Edits to a minibinder against the enamine deaminase RidA

An isoleucine on a helix, flanked by two alanines, marked the site on RidA, a YjgF/YER057c/UK114 family protein from Alphaproteobacteria. Nothing was measured: all structures and outcomes came from computational prediction.

Target: MERFVQTNVLSKVVRRNDHVWVSGLTANDKTGDVGAQTSDILQQFDEYLAIAGTDRNRLIRVNVWLADIRDFPAMNAAWEAWVPKDNLPARATVEAKLGGQNSLVEMMAEAFV

Starting binder, 63 residues: QKFELVEELMKVLGPGRYLYLARDEKGELYTLVVTKKGSEIEIEAPFKTTPSRIEEYREAARR

The predicted pose of the binder on its target:
């Protein structure tokens, strides 16, 4: 099992065999709106998936947590601009109280290799 | 796009694959996934980056 970008409490990327997990991510730049924060997270997915030897065309599942469910359309617009149309993952989107200050969205991904 | 390689940050998955800190011709910071074959370097994917992301990679590499 390979682990990349470890903190004191988690690995941002875990790979076992042909399966990859990316930790729940929030935006690096939290000054933007939910669309900007979503795009920020999606760019992080691209980097972490590449570190694990895969890419967005091999996504299996993405979980989305919104601080306010009314932000769904703006989050979804950023998602639609990014997601491979021929390789859509499973996705769930729900409302939750997020752990980080000023986080409007958090996303977690799984992919295969 | 041309990159000046600045620092090897960490080994990544696969033979000869690494994450590098780099600058483009305009001085913008990137992380690059590269494959090294002897003295030859192939850039697979560039990602625009920030100082805080670079420090995250450095900290992870020390573990």
């Amino acid at each position: 099992m390979e682990r990349f970008v470890q903190t004191n409490v988690l690995s941002k990327v875990v790979r076992r065999n042909d399966h990859v997990w990316v930790s729940g991510l929030t935006a690096n730049d939290k000054t933007g709106d939910v669309g900007a924060q979503t795009s920020d997270i999606l760019q992080q997915f691209d980097e972490y998936l590449a570190i694990a030897g895969t890419d967005r065309n091999r996504l299996i599942r993405v979980n989305v947590w919104l601080a306010d469910i009314r932000d769904f359309p703006a989050m979804n617009a950023a998602w639609e601009a990014w997601v491979p149309k021929d390789n859509l993952p499973a996705r769930a989107t729900v409302e939750a109280k997020l752990g980080g200050q000023n986080s409007l969205v958090e996303m977690m991904a799984e992919a295969f290799v | 796009q041309k990159f000046e390689l600045v620092e090897e940050l960490m080994k990544v998955l696969g033979p000869g694959r690494y994450l590098y800190l780099a600058r483009d011709e305009k001085g913008e910071l990137y992380t690059l996934v590269v494959t090294k074959k002897g003295s030859e370097i192939e850039i697979e994917a560039p990602f625009k980056t920030t100082p805080s992301r670079i420090e995250e990679y450095r900290e992870a590499a020390r573990r």

The target helix presented D46, E47, Y48, A50, I51 and A52, beside an N-terminal stretch that included F4 and V5. Each candidate was made from, and compared with, the best design so far, called the incumbent. All edited positions belong to the binder.

1. The edits were L to G at position 13, F to L at 47 and Y to I at 57. Loop residue L13 had touched target E2, F4, R15 and A52; strand residue F47, target D46, E47 and A50; and helix residue Y57, target V5, E47, Y48 and I51. Scored against the target, the candidate showed a predicted loss in affinity. G13 kept only a backbone hydrogen bond to target I51, L47 shifted toward target Q43 and Q44, and I57 grazed target V5. Reduced packing at several points probably contributed.

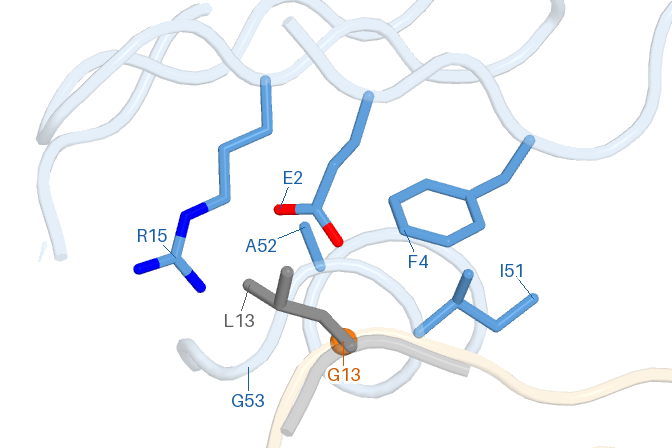
L to G at position 13 near target F4, R15 and I51, with the old side chain gray, the new orange and target residues blue. The close-ups each come from a single predicted structure, whose polar contacts are dashed; a bond that most other predictions lack is treated as absent in the text.

2. This candidate carried V to A at position 12, I to V at 54 and A to S at 60. Loop residue V12 had touched target I51; in the helix, A60 had touched target V5 and I54 nothing consistently. Swapped into the incumbent, the edits boosted predicted binding and were carried forward. A12 still met target I51, binder L19 joined it, and S60 added target Q6. A smaller residue 12 may have fitted better, although no edit was isolated.

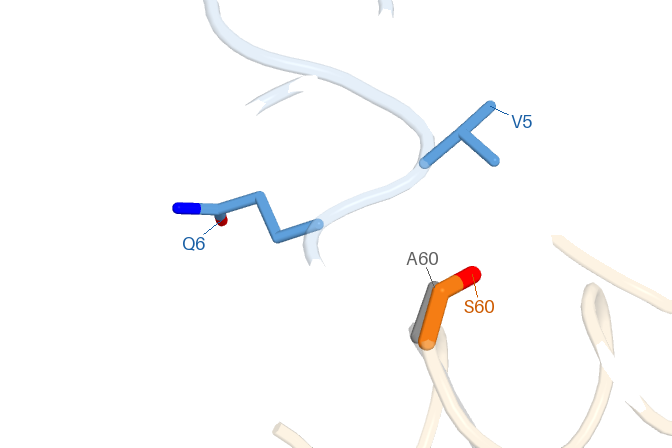
A to S at position 60, with target V5 and Q6.

3. The edits were A to D at position 12, V to F at 33 and F to N at 47. A12 had rested on target I51, strand residue V33 on target A50, and F47 along the target helix. The expected effect on affinity was strongly detrimental. F33 reached both target A50 and I51, but D12 lost steady contact and N47 only brushed target E47. The polar replacements probably covered the helix poorly.

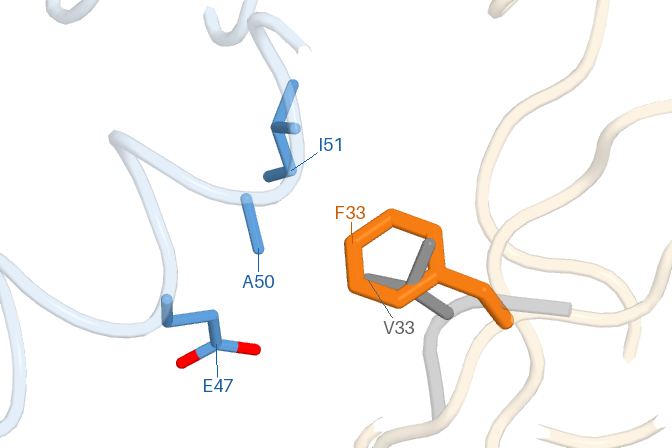
V to F at position 33, with target E47, A50 and I51.

4. Here the edits were L to N at position 19, F to Y at 47 and R to A at 63. Strand residue L19 had touched target I51, F47 had lain on the target helix, and terminal R63 had hydrogen-bonded to target Q6 and N8. According to the model, the combination likely diminished binding. N19 scarcely reached target I51, Y47 traded target A50 for Q43, and A63 lost both hydrogen bonds. Thinner nonpolar coverage was one plausible cause.

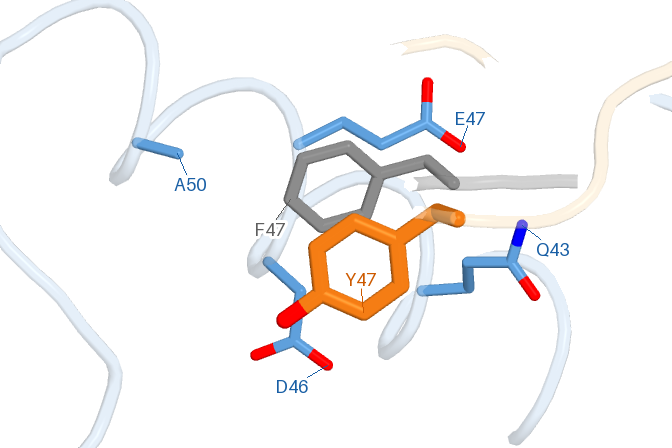
F to Y at position 47, with target Q43, D46, E47 and A50.

5. This candidate combined L to R at position 13, R to F at 17 and R to Q at 63. L13 had lain against target F4 and R15, strand residue R17 had hydrogen-bonded to the backbone of target A50 and I51, and R63 to target Q6 and N8. The prediction showed essentially no change in affinity, and the incumbent stayed. R13 kept the backbone bond to target I51 but approached the like-charged target R15. F17 lost steady contact, while Q63 retained the bond to target N8. Either the lost contacts mattered little or the effects offset one another.

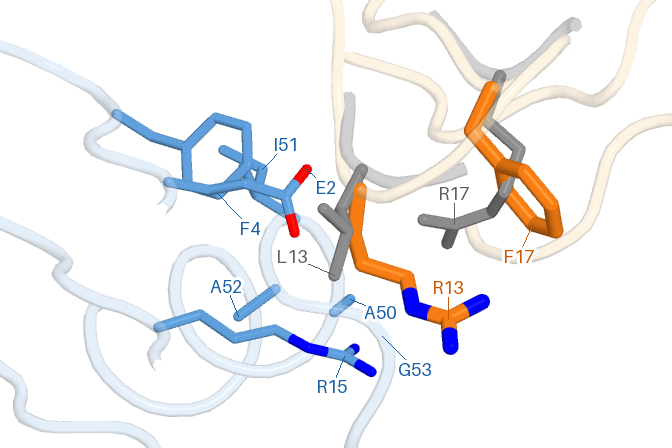
L to R at position 13 and R to F at 17, with target R15, A50, I51 and neighbors.

6. The edits were M to W at position 10, A to K at 12 and F to Y at 47. Strand residue M10 had touched target F4 and V5, A12 target I51, and F47 target D46, E47 and A50. In the incumbent, these changes severely impaired modelled binding. W10 kept its partners and Y47 hydrogen-bonded to target N28 and D40, but K12 lost steady contact and binder L13 lost its backbone bond to target I51. The long, charged residue 12 may have unseated the loop.

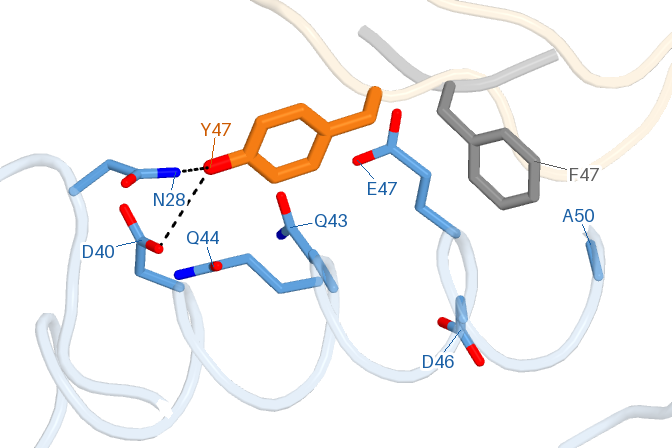
F to Y at position 47, with target N28, D40, E47 and neighbors.

7. This candidate carried R to E at position 17, F to M at 47 and R to H at 53. R17 and F47 had both engaged the target helix, and helix residue R53 had formed a salt bridge with target E47 and a hydrogen bond with target Y48. The computed effect on affinity was highly detrimental. No reliable binding arrangement emerged, so new contacts could not be assigned. Removing two positive charges and adding a negative one may have ill suited a helix bearing acidic residues.

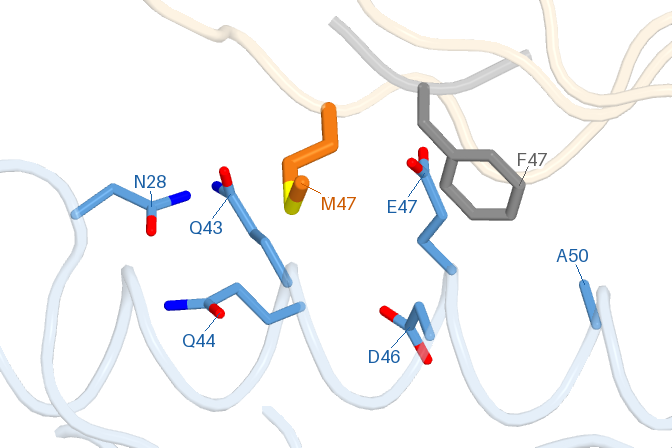
F to M at position 47, with target D46, E47, A50 and neighbors.

8. The edits were K to M at position 11, F to Q at 47 and E to Y at 56. Strand residue K11 had grazed target F4, F47 had covered part of the target helix, and helix residue E56 had paired with target K12. The model indicated that binding likely fell sharply. It could not place the binder with confidence. Losing an aromatic face and a salt bridge together was a possible explanation.

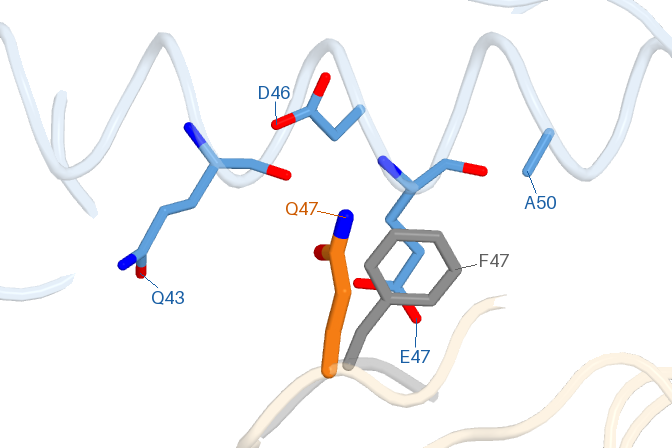
F to Q at position 47, laid onto the incumbent's pose, with target Q43, D46, E47 and A50.

9. Next came F to N at position 47, E to W at 56 and Y to V at 57. F47 and Y57 had both touched target E47, with Y57 also hydrogen-bonding to it, and E56 had paired with target K12. Against the target, the candidate showed a large predicted loss in affinity. Its placement was again uncertain. Neither asparagine nor valine was likely to replace the broad surface of an aromatic ring.

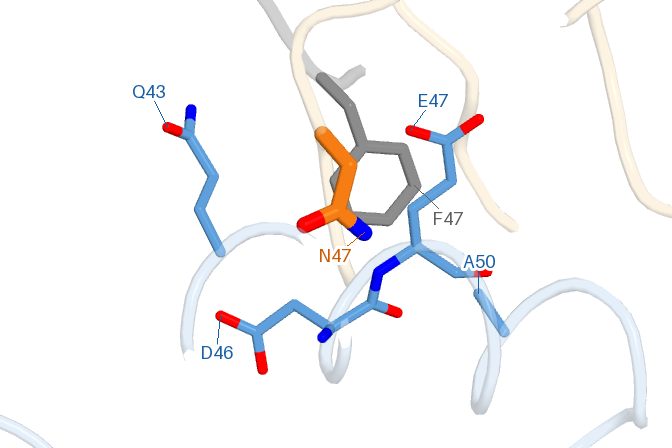
F to N at position 47, with target Q43, D46, E47 and A50.

10. The edits were E to M at position 7, L to A at 13 and G to N at 16. L13 had touched target E2, F4, R15 and A52, whereas strand residue E7 and loop residue G16 had no steady partners. Introduced into the incumbent, the edits greatly boosted predicted binding, and all were retained. A13 gave up target E2 but kept the other contacts and the backbone bond to target I51; M7 and N16 made no lasting contact. Alanine evidently provided enough packing here, but the contacts did not explain the large gain.

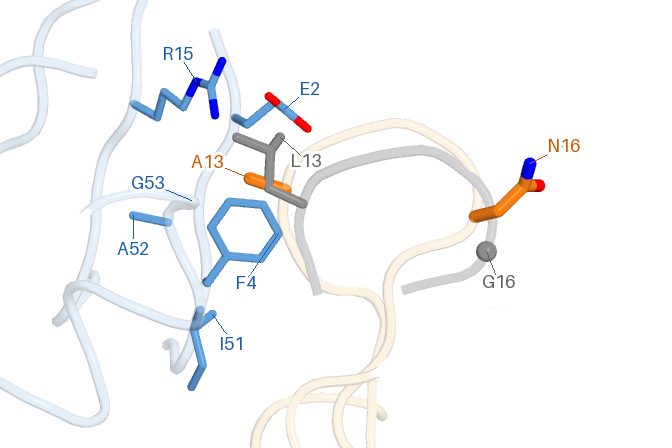
L to A at position 13 and G to N at 16, with target F4, R15, I51, A52 and neighbors.

11. The single edit was E to D at position 40, a strand position without steady target contact. No appreciable effect on affinity was expected, and the edit was not kept. D40 also stayed clear of the target, consistent with a charge-preserving change outside the interface.

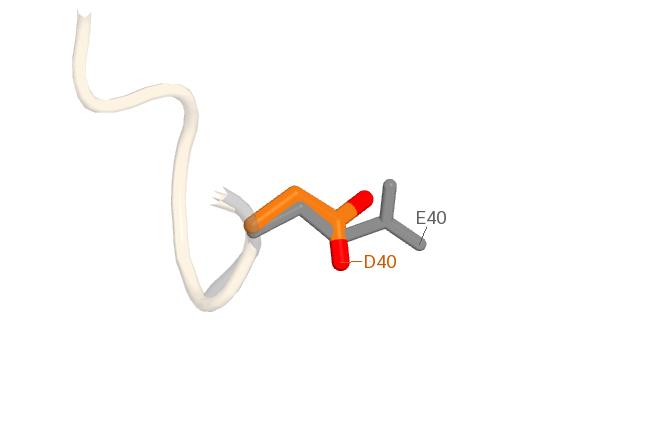
E to D at position 40, with no target residue close enough to draw.

12. This candidate carried K to R at position 11, A to L at 12 and T to L at 31. K11 had brushed target F4, A12 had touched target I51, and strand residue T31 had hydrogen-bonded to target E47. By the model's account, binding likely diminished greatly. R11 remained marginal and L31 could not form the hydrogen bond. L12 still touched target I51, but binder A13 lost its backbone bond and binder M10 lost target F4 and V5. As in candidate 6, a bulky residue 12 may have displaced the loop.

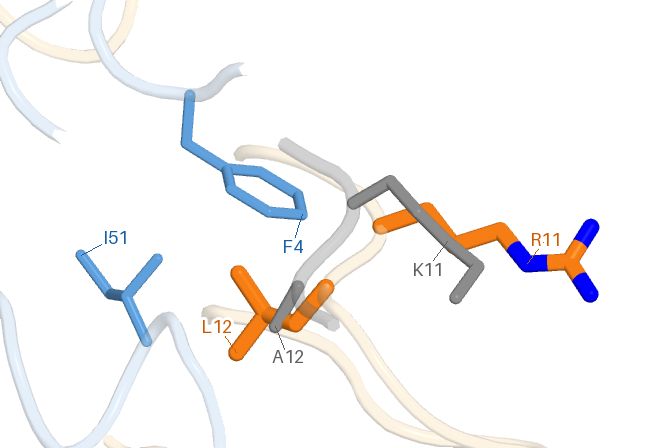
A to L at position 12 and K to R at 11, with target F4 and I51.

13. The edits were R to F at position 17, A to W at 45 and E to Y at 56. R17 had bonded to the backbone of target A50, strand residue A45 had grazed that residue, and E56 had paired with target K12. Scoring showed a large loss in predicted affinity. F17 made no steady contact, W45 lay on target A50, and Y56 touched target V5, T7 and K12 without a salt bridge. Since F17 had been tolerated in candidate 5, the added bulk or lost charge pair seemed the likelier cause.

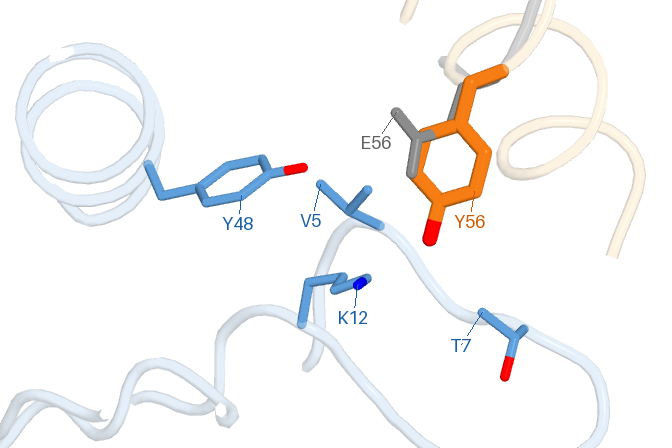
E to Y at position 56, with target V5, T7, K12 and Y48.

14. The only edit was L to A at position 21, in a strand, where leucine had no steady target partner. Placed in the incumbent, it boosted modelled binding and was adopted. A21 had no such partner either, so the contacts left the gain unexplained; a change in the binder's own packing was possible.

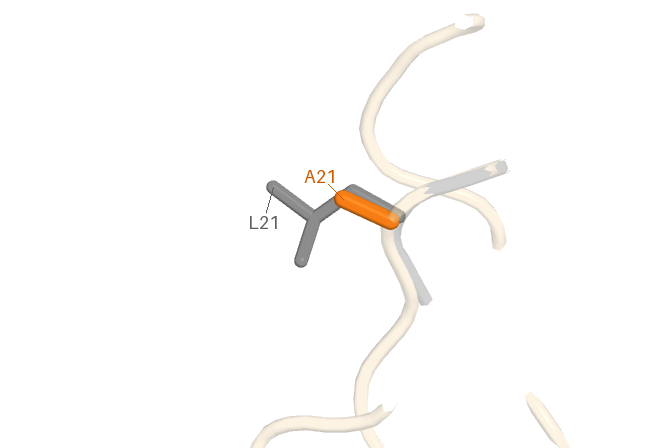
L to A at position 21, with no target residue close enough to draw.

15. This candidate carried only K to M at position 11, where lysine had grazed target F4. Essentially no effect on affinity was predicted, and the incumbent stood. M11 was equally peripheral, suggesting that the other two edits accounted for the loss in candidate 8.

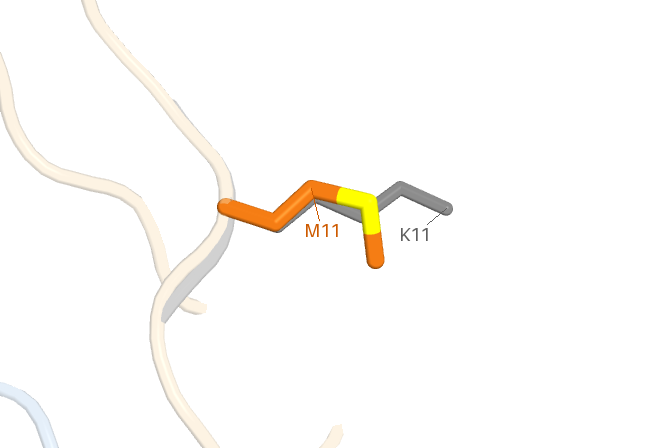
K to M at position 11, with no target residue close enough to draw.

16. The edits were F to D at position 47, E to F at 56 and Y to I at 57. F47 had touched target D46, E47 and A50, E56 target K12, and Y57 target V5, E47, Y48 and I51. The model suggested that binding likely weakened drastically. No dependable complex was obtained. Both original rings and the salt bridge were gone, and D47 may have been repelled by target D46 and E47.

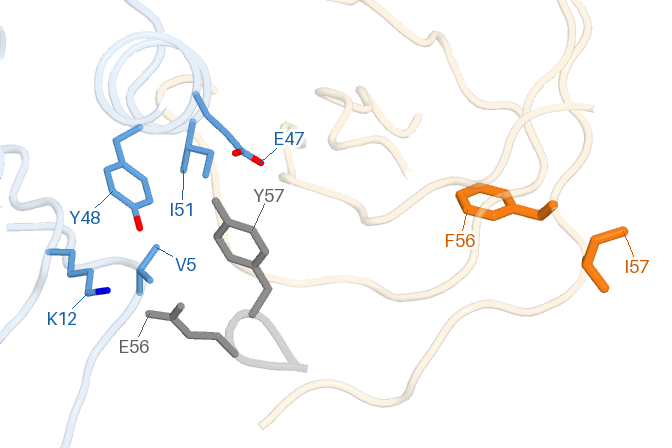
Y to I at position 57 and E to F at 56, laid onto the incumbent's pose, with target V5, K12, E47, Y48 and I51.

The best design was candidate 14, with a confidently modelled interface and far better predicted binding than the start. It carried M7, A12, A13, N16, A21, V54 and S60.

Final binder: QKFELVMELMKAAGPNRYLYAARDEKGELYTLVVTKKGSEIEIEAPFKTTPSRVEEYRESARR

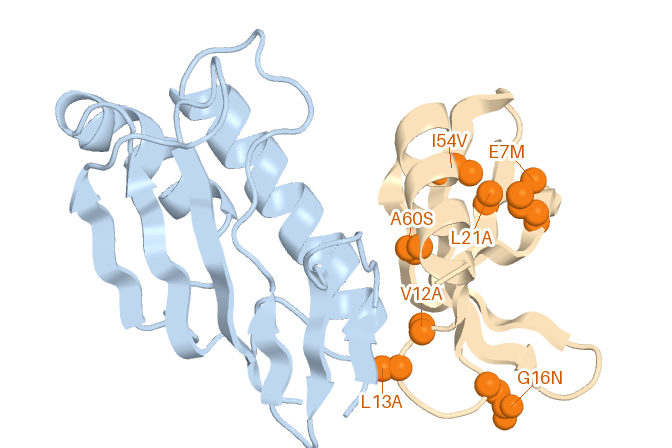
The final complex, with the target pale blue, the binder pale orange and side chains differing from the start as orange spheres.

The predictions favored nonpolar coverage of target A50 and I51 by binder M10, A12, L19, V33, F47 and Y57, with M10 also reaching target F4 and V5. They favored alanines at binder positions 12 and 13, with the backbone of 13 hydrogen-bonded to target I51. The favored polar contacts joined binder T31 and Y57 to target E47, binder R53 to target Y48, and binder E56 to target K12. Binder positions 11, 17, 40 and 63 tolerated substitution in at least one candidate.

The predictions disfavored bulky or charged residues at binder position 12, aromatics at 56, smaller aliphatic residues at 57, and every tested replacement of F47, even tyrosine. Those edits always came with others, so their individual costs remained inferences.